On bacterial ribosome-binding factor A, the binder covers a patch formed by helices, a loop and a short stretch of strand, where nonpolar side chains lie among polar and charged ones. The binder is a nanobody, with binding loops CDR1, CDR2 and CDR3. All structures and outcomes described here are computed, not measured.

Target sequence: METTRQNKISRLIQKELSEIFLLQTKAMNGVLVSVSAVRISPDMSIARVYLSVFPSEKSQEIVKNINDNMKSIRFELGTRVRHQLRIIPELKFFVDDSLDYVERIDELLKK

Starting binder sequence: EVQLVESGGGVVQPGGSLRLSCAASGFRLVAYVMYWYRQAAGIERELIASINILEPPSYVDSVKGRFTISRDNSENTMYLQMNSLRAEDTGLYYCARAPEGQRVVDPNDASAMGYWGQGTLVTVSS

This is the structural model for those sequences.
Amino acid sequence: METTRQNKISRLIQKELSEIFLLQTKAMNGVLVSVSAVRISPDMSIARVYLSVFPSEKSQEIVKNINDNMKSIRFELGTRVRHQLRIIPELKFFVDDSLDYVERIDELLKK
Amino acid sequence: EVQLVESGGGVVQPGGSLRLSCAASGFRLVAYVMYWYRQAAGIERELIASINILEPPSYVDSVKGRFTISRDNSENTMYLQMNSLRAEDTGLYYCARAPEGQRVVDPNDASAMGYWGQGTLVTVSS
């Protein structure tokens, strides 16, 4: 159970990371990255960020590179939110494969 | 106002090294895909390297293993470390950024870039 402050911070991080990734994908051919969820630790030291990547076959490679660039991403996040957060959490990025789940649900609903 | 200023070019012997800098102002460098191009006499600008936060840096085959692109976010500066330089590396080196609100369709077509520096000259000669 997350507190109201944790929920607000999670939504803020999700919004700002979505904008950061959108700027990058606007300059790239054929790649889309969206932030599916952010789960922040109770002490707000770590944010687990779940990413949906298109095309999905690139998801492991892209998420690995995003983690390799975590310090750069955290730097940009911090610049965007410095008036709202005193401490910017460490970011850890994960593949969200619920897209396959959505496709499976769509198949079940075709009846 | 978006500005890009290259520096660090010079004359170097074959096998030598140079480090180019691209100082950016008017935007945060880390937020965009950034590119290095070079132009030899009588030839169109050639894409040689790119850096972003989503994929590993990319390089044209002729510089792979010799050139390294990097950035320093606190200085808002991109770098190109050039090692094992060859005579064919001689040329004017530019940094570039794509225009706002557009997806770059093909960075090998330099006309797709919206912002350029003035270039820094690299001469590799004995």
């Amino acid at each position: 159970m997350e507190t109201t402050r944790q929920n607000k911070i999670s939504r803020l991080i999700q919004k700002e990371l979505s904008e950061i990734f959108l700027l990058q994908t606007k300059a790239m051919n054929g790649v889309l990255v969206s932030v599916s969820a952010v789960r922040i630790s109770p002490d707000m030291s770590i944010a687990r960020v779940y990413l949906s990547v298109f095309p999905s076959e690139k998801s492991q490679e892209i998420v690995k590179n995003i983690n390799d660039n975590m310090k750069s991403i955290r730097f940009e996040l911090g610049t965007r939110v410095r008036h709202q957060l005193r401490i910017i959490p460490e970011l850890k990025f994960f593949v969200d494969d619920s897209l396959d789940y959505v496709e499976r649900i769509d198949e079940l609903l075709k009846k | 106002e978006v500005q890009l200023v290259e520096s660090g070019g010079g004359v170097v012997q074959p096998g030598g090294s140079l480090r180019l800098s691209c100082a950016a102002s008017g935007f945060r460098l880390v937020a965009y895909v950034m590119y290095w191009y070079r132009q030899a006499a009588g030839i169109e600008r050639e894409l040689i390297a790119s850096i972003n936060i989503l994929e590993p840096p990319s390089y044209v085959d002729s510089v792979k293993g010799r050139f390294t692109i990097s950035r320093d976010n606190s200085e808002n500066t991109m770098y190109l470390q050039m090692n094992s330089l060859r005579a064919e590396d001689t040329g004017l080196y530019y940094c570039a950024r794509a225009p706002e609100g557009q997806r770059v369709v093909d960075p090998n077509d330099a006309s797709a870039m919206g912002y350029w520096g003035q270039g820094t000259l690299v001469t590799v000669s004995s």

Residues are numbered sequentially along each chain, not by an antibody convention. Each variant is built on the best design so far, initially the starting binder, and is compared with it.

With V30I+A31T+E55L in place, the binder is predicted to match the starting design. In CDR1, Ile30 keeps valine's contacts and Thr31 reaches target Glu76. In CDR2, Leu55 trades a salt bridge to target Lys58 for packing against Glu61 and Ile62. The edits may be individually neutral or may cancel, and the variant is set aside.

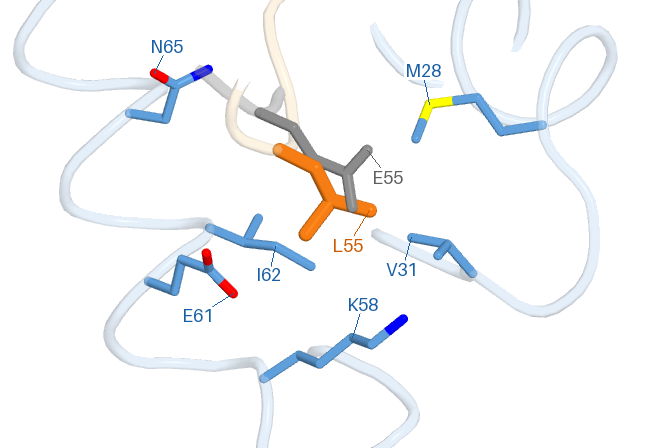
E55L, with the old side chain in gray, the new one in orange, and target residues including Met28, Lys58, Glu61 and Ile62 in blue. The close-ups each come from a single predicted structure, whose polar contacts are dashed; only those that persist from model to model count as bonds in the text.

The A31V variant is expected to bind about as strongly as the starting design. Valine keeps alanine's backbone hydrogen bond to target Gln24 and adds contact with Leu23 and Glu76. Nearby, however, binder Val30 loses target Glu76 and binder Arg28 loses target Thr79, so packing seems merely redistributed. Ala31 stays.

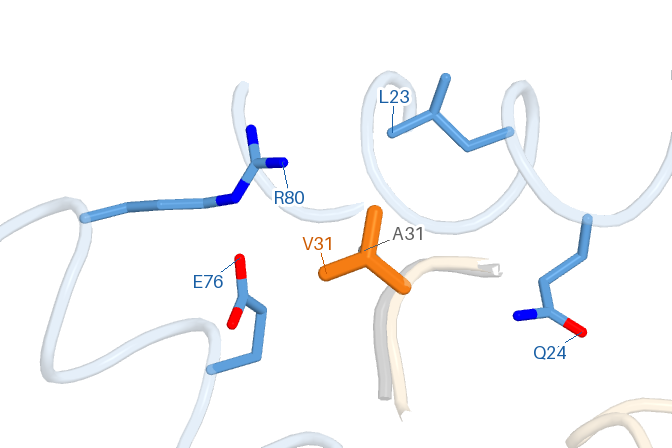
A31V beside target Leu23, Gln24, Glu76 and Arg80.

Carrying L54Y, the modelled complex appears far less stable. Leu54 of CDR2 sits among target Phe21, Gln24, Met28, Val33 and Ile66, a largely hydrophobic pocket. With tyrosine, no reliable binding arrangement emerges. Its larger ring and polar tip may be hard to accommodate here, and the edit is dropped.

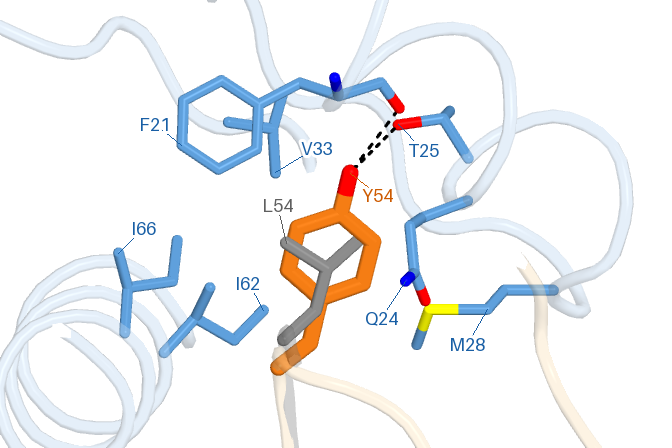
L54Y among target Phe21, Gln24, Met28, Val33 and Ile66.

A change is made to the binder: V30T. The predicted outcome for binding is a decline. Binder Val30 rests against target Ser72 and Glu76, whereas threonine replaces the Glu76 packing with a hydrogen bond. Since the two side chains are similar in shape, the new bond may fail to repay the cost of stripping water from the hydroxyl. Valine is retained.

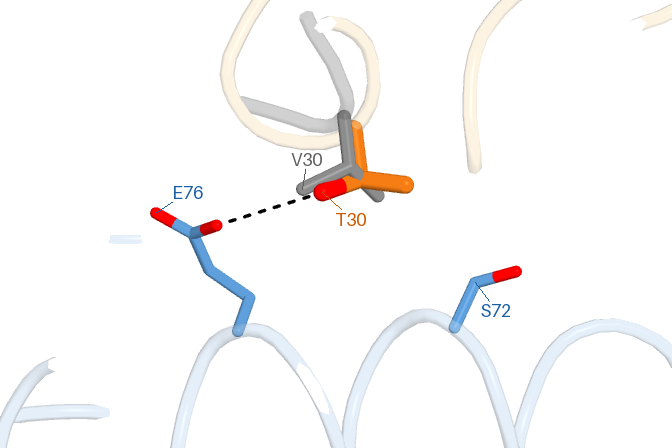
V30T next to target Ser72 and Glu76.

With N52L+I53Y+R103T in place, the binder is predicted to underperform the starting design. In CDR2, Leu52 still meets target Met28, while Tyr53 gains Ile20 but loses Phe21. In CDR3, Thr103 gives up arginine's hydrogen bonds to the target backbone at Lys26 and Met28. Either loss could matter, and none of the edits is kept.

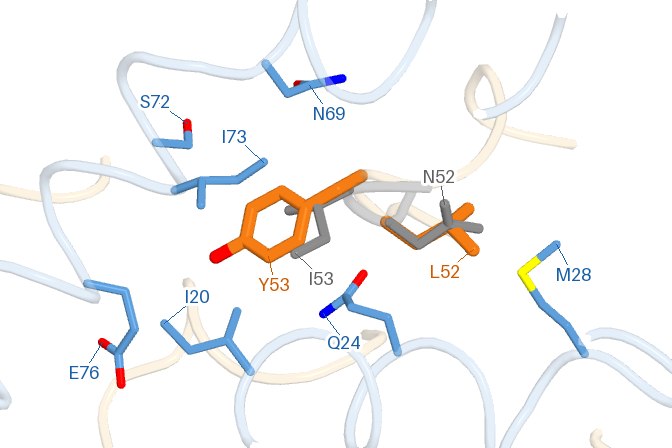
I53Y and N52L with target Ile20, Gln24, Met28, Asn69 and Ile73.

The R28E+Y35F+I53R variant is expected to bind far less strongly, and cannot be placed on the target with confidence. Binder Arg28 had formed a salt bridge with target Glu76, which glutamate could repel. Arginine at binder position 53 would bring a charge beside nonpolar target Phe21 and Ile73. Binder Tyr35 had only grazed target Ala27. The causes cannot be separated, and the starting design stands.

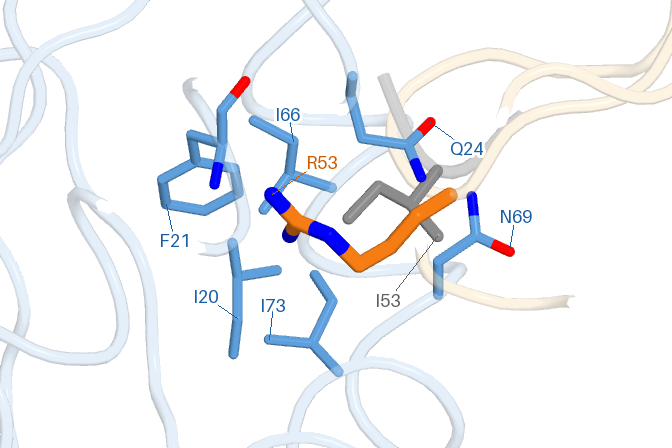
I53R laid onto the earlier design's pose, with target Phe21, Gln24, Asn69 and Ile73.

Carrying R28S+L54I+V105I, the modelled complex appears more stable. Binder Ile54 keeps leucine's pocket contacts and also reaches target Ile62. Ser28 of CDR1 holds target Glu76 by a hydrogen bond instead of a salt bridge, and removes a positive charge from beside target Arg80. Ile105 of CDR3 makes no lasting contact. This becomes the best design so far, and all three edits are carried forward.

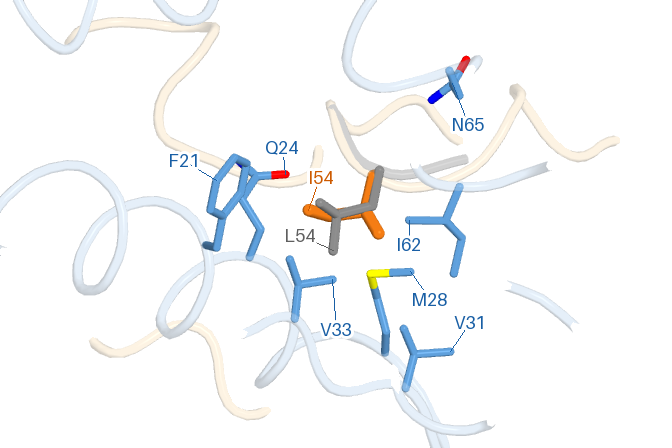
L54I among target Phe21, Gln24, Met28, Val33 and Ile62.

The binder next receives E55L+Q102E+R103V. The predicted outcome is essentially no change. Binder Leu55 loses the salt bridge to target Lys58 and only brushes Met28, Ile62 and Asn65. In CDR3, Glu102 loses glutamine's contact with target Leu23 and backbone bond to Ala27, while position 103 remains peripheral. The contacts do not explain why these losses cost so little. The variant is not adopted.

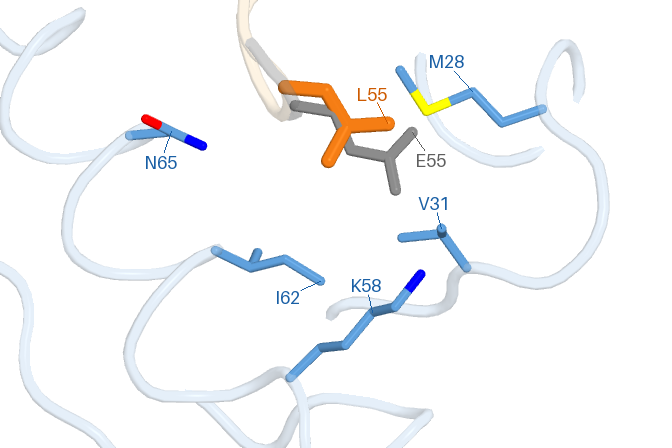
E55L near target Met28, Lys58, Ile62 and Asn65.

With I54L in place, the binder is predicted to underperform the best design so far. The restored leucine touches target Thr25 but no longer Ile62. This reversal isolates one of the earlier edits and supports keeping Ile54. Because the two residues are isomers, the pocket seems sensitive to where the side chain branches.

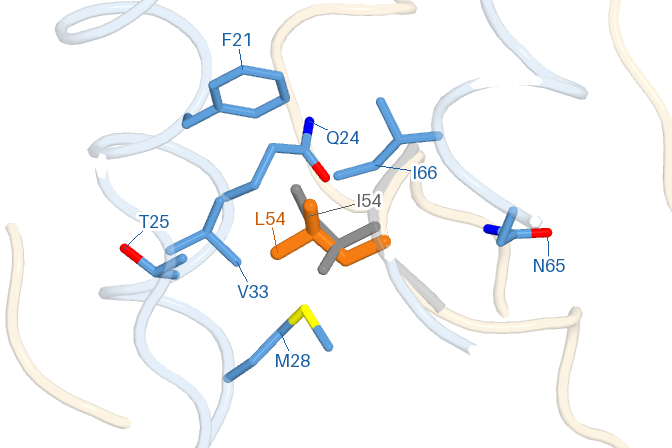
I54L among target Phe21, Thr25, Met28, Val33 and Ile66.

The I54L+Q102E+R103I variant is expected to bind less strongly. Binder Leu54 again exchanges target Ile62 for Thr25, and here loses its backbone bond to Asn65, while binder Glu102 and Ile103 only skim target Lys26. Given its effect alone, I54L could be enough to explain the decline. The edits are discarded.

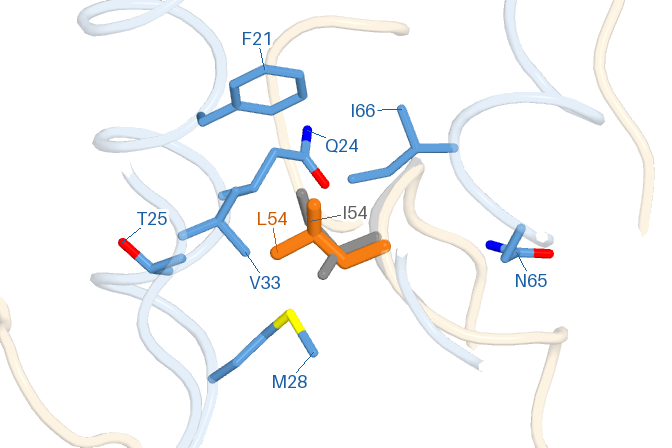
I54L with target Phe21, Gln24, Thr25, Met28 and Asn65.

Carrying A31S+P56L+G101K, the modelled complex appears far less stable, with no dependable binding geometry. Beforehand, binder Ala31 bonds through its backbone to target Gln24, Pro56 of CDR2 leans on target Asn65, and Gly101 of CDR3 hardly meets the target. Proline restricts a backbone and glycine permits unusual turns, so replacing them may distort the loops. The previous residues remain.

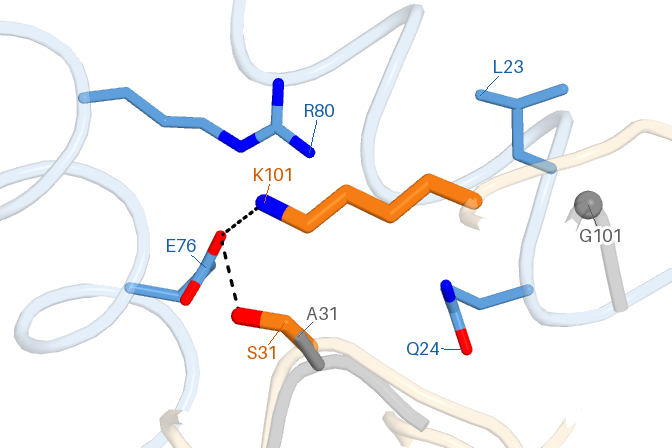
A31S and G101K with target Leu23, Gln24, Glu76 and Arg80.

A single change is made to the binder: E55L. The predicted outcome is an improvement. Glutamate's salt bridge to target Lys58 and its contacts with Met28 and Asn65 give way to leucine packing against Ile62, which binder Ile54 now releases. An exposed salt bridge is often worth little in water, so covering nonpolar surface may be the better bargain. Companion edits may have masked this benefit earlier. Leu55 joins the best design so far.

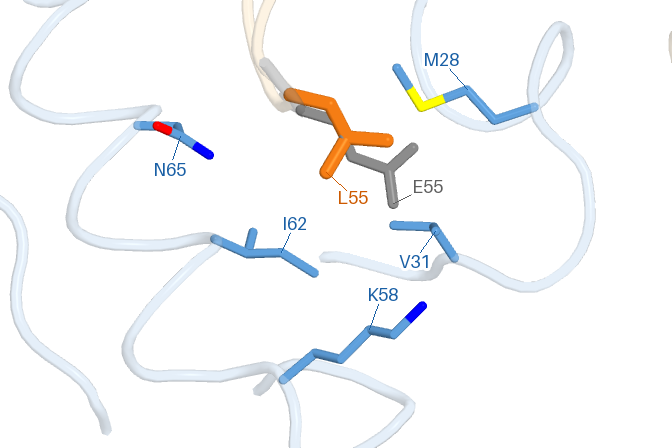
E55L beside target Met28, Val31, Lys58 and Ile62.

With I54Y in place, the binder is predicted to fall short of the best design so far. Tyrosine keeps isoleucine's neighbours, extends to target Val31 and Ile62, and forms hydrogen bonds with Thr25 and the Phe21 backbone. Elsewhere, binder Ile53, Pro56 and framework Asn73 lose interactions with target Asn69, Asn65 and Phe75, respectively. The ring may fit only by displacing the surrounding interface, and Ile54 stays.

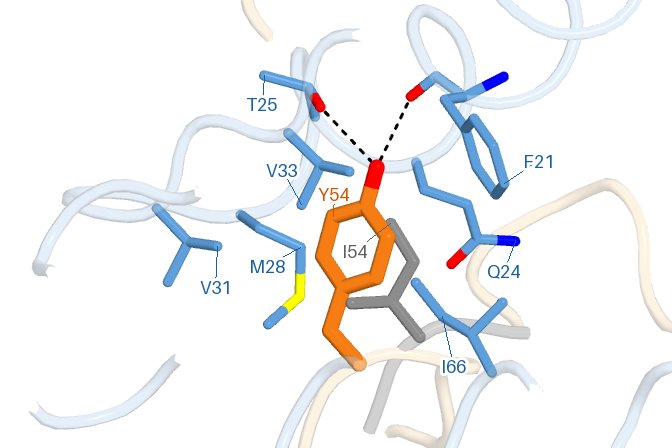
I54Y among target Phe21, Thr25, Met28, Val31 and Val33.

The S28Y+N52T+P56Y variant is expected to bind far less strongly. Binder Tyr28 trades the hydrogen bond to target Glu76 for contact with Phe75 and Thr79. In CDR2, Thr52 still meets target Met28, and Tyr56 adds target Glu61. Meanwhile, binder Ile53 loses target Phe21, and binder Val104 loses its hold on target Lys26 and Ala27. The added bulk may shift the whole binder. No edit is retained.

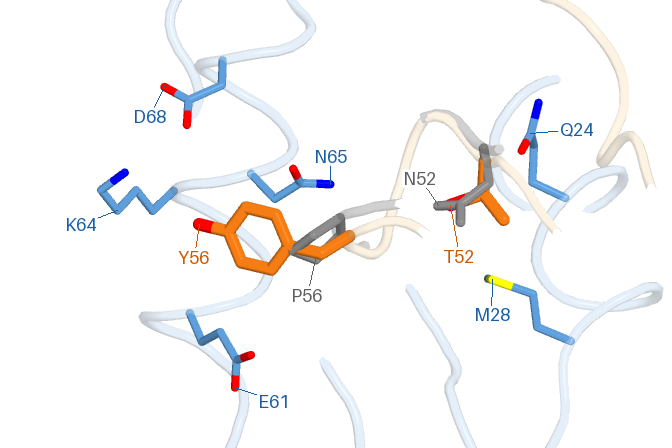
P56Y and N52T with target Met28, Glu61, Lys64 and Asn65.

Carrying I53L+A98P+D106L, the modelled complex appears more stable. Binder Leu53 exchanges target Phe21 for Ser72 while preserving backbone bonds to Gln24 and Asn69. In CDR3, Pro98 gains contact with target Ala27, and Arg103 now bonds to the target's Thr25 backbone and lies against Lys26. Binder position 106 has no persistent contact before or after. Proline may steady the loop, though no single edit can be credited. All three enter the best design so far.

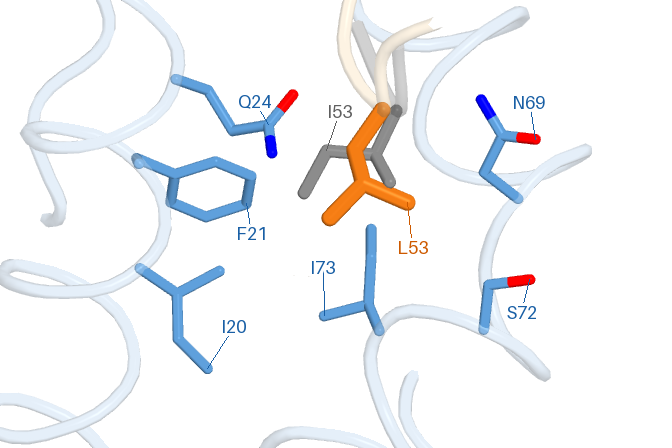
I53L among target Phe21, Gln24, Asn69, Ser72 and Ile73.

The binder next receives V30L+A31F+Y32V. The predicted outcome is a steep decline, with no trustworthy placement on the target. The original CDR1 residues lie against target Leu23, Ser72 and Glu76, with backbone bonds to Gln24. Enlarging two closely held side chains while shrinking their neighbour may spoil that fit. The edits are dropped.

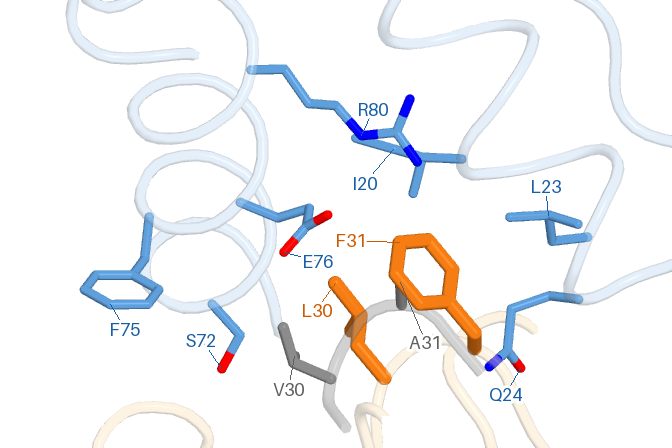
A31F and V30L with target Leu23, Gln24, Ser72 and Glu76.

With A31H+L53D+V104W in place, the binder is predicted to fall far behind the best design so far, and its position becomes uncertain. Aspartate would put a charge where binder Leu53 meets target Ile73. Histidine and tryptophan add bulk where the binder backbone bonds to target Gln24 and Lys26, respectively. Any of these could be responsible, and none is kept.

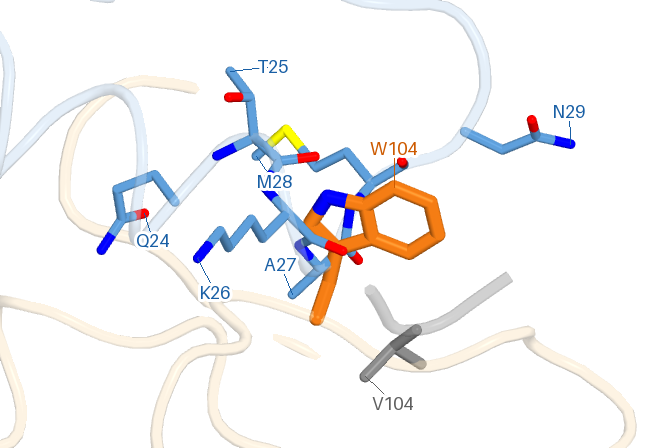
V104W laid onto the earlier design's pose, with target Lys26, Ala27, Met28 and Asn29.

The L53V+I54L+L55F variant is expected to bind far less strongly, and yields no convincing bound structure. The replaced CDR2 residues span the target from Ile73 through the Phe21 pocket to Ile62. All remain hydrophobic, which suggests that shape matters as well as nonpolar character, although only I54L has been examined alone. The variant is set aside.

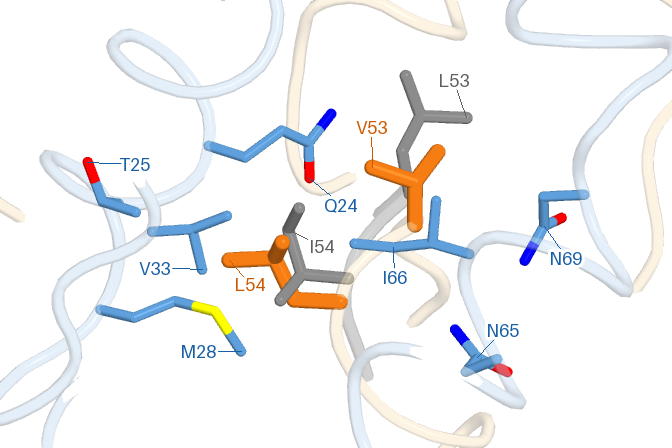
I54L and L53V with target Gln24, Met28, Val33, Ile66 and Asn69.

The best design overall carries R28S+I53L+L54I+E55L+A98P+V105I+D106L. It is predicted to bind far better than the starting design, and its interface is modelled with confidence.

Final binder sequence: EVQLVESGGGVVQPGGSLRLSCAASGFSLVAYVMYWYRQAAGIERELIASINLILPPSYVDSVKGRFTISRDNSENTMYLQMNSLRAEDTGLYYCARPPEGQRVILPNDASAMGYWGQGTLVTVSS

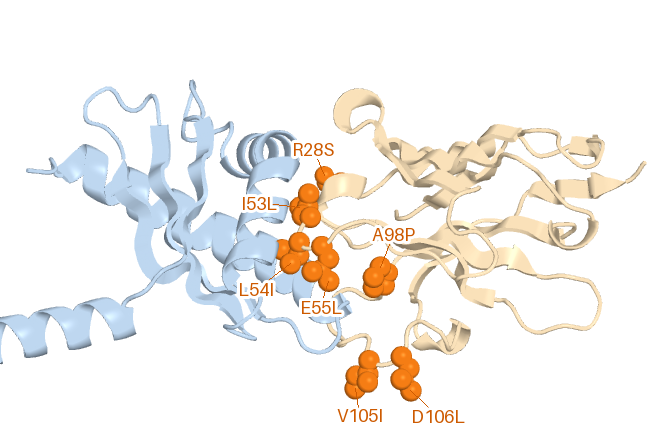
The whole final complex, with the target in pale blue, the binder in pale orange, and side chains that differ from the start as orange spheres.

The predictions favor a binder that presents an aliphatic stretch of CDR2 to this target. The clearest preferences are isoleucine at binder position 54, in the pocket lined by target Phe21, Met28, Val33 and Ile66, and leucine at position 55, against target Ile62. Binder Leu53 completes the stretch beside target Ile73, though its support comes from a combined edit. Backbone hydrogen bonds to target Gln24, Asn65 and Asn69 accompany this packing.

Around that core, the favored CDR1 is compact, with nonpolar Val30, alanine or valine at 31, and Ser28 bonding to target Glu76. CDR3 meets target Thr25 to Ala27 through Pro98, Arg103 and Val104. Neither Ser28 nor Pro98 has been assessed alone.

The predictions argue against tyrosine or leucine at binder position 54 and threonine at 30. Less directly, through combined edits, they discourage charge at 53, aromatic bulk at 28 or 31, and replacement of Pro56. On this surface they favor side chains that fit without disturbing their neighbours over those that simply add contacts.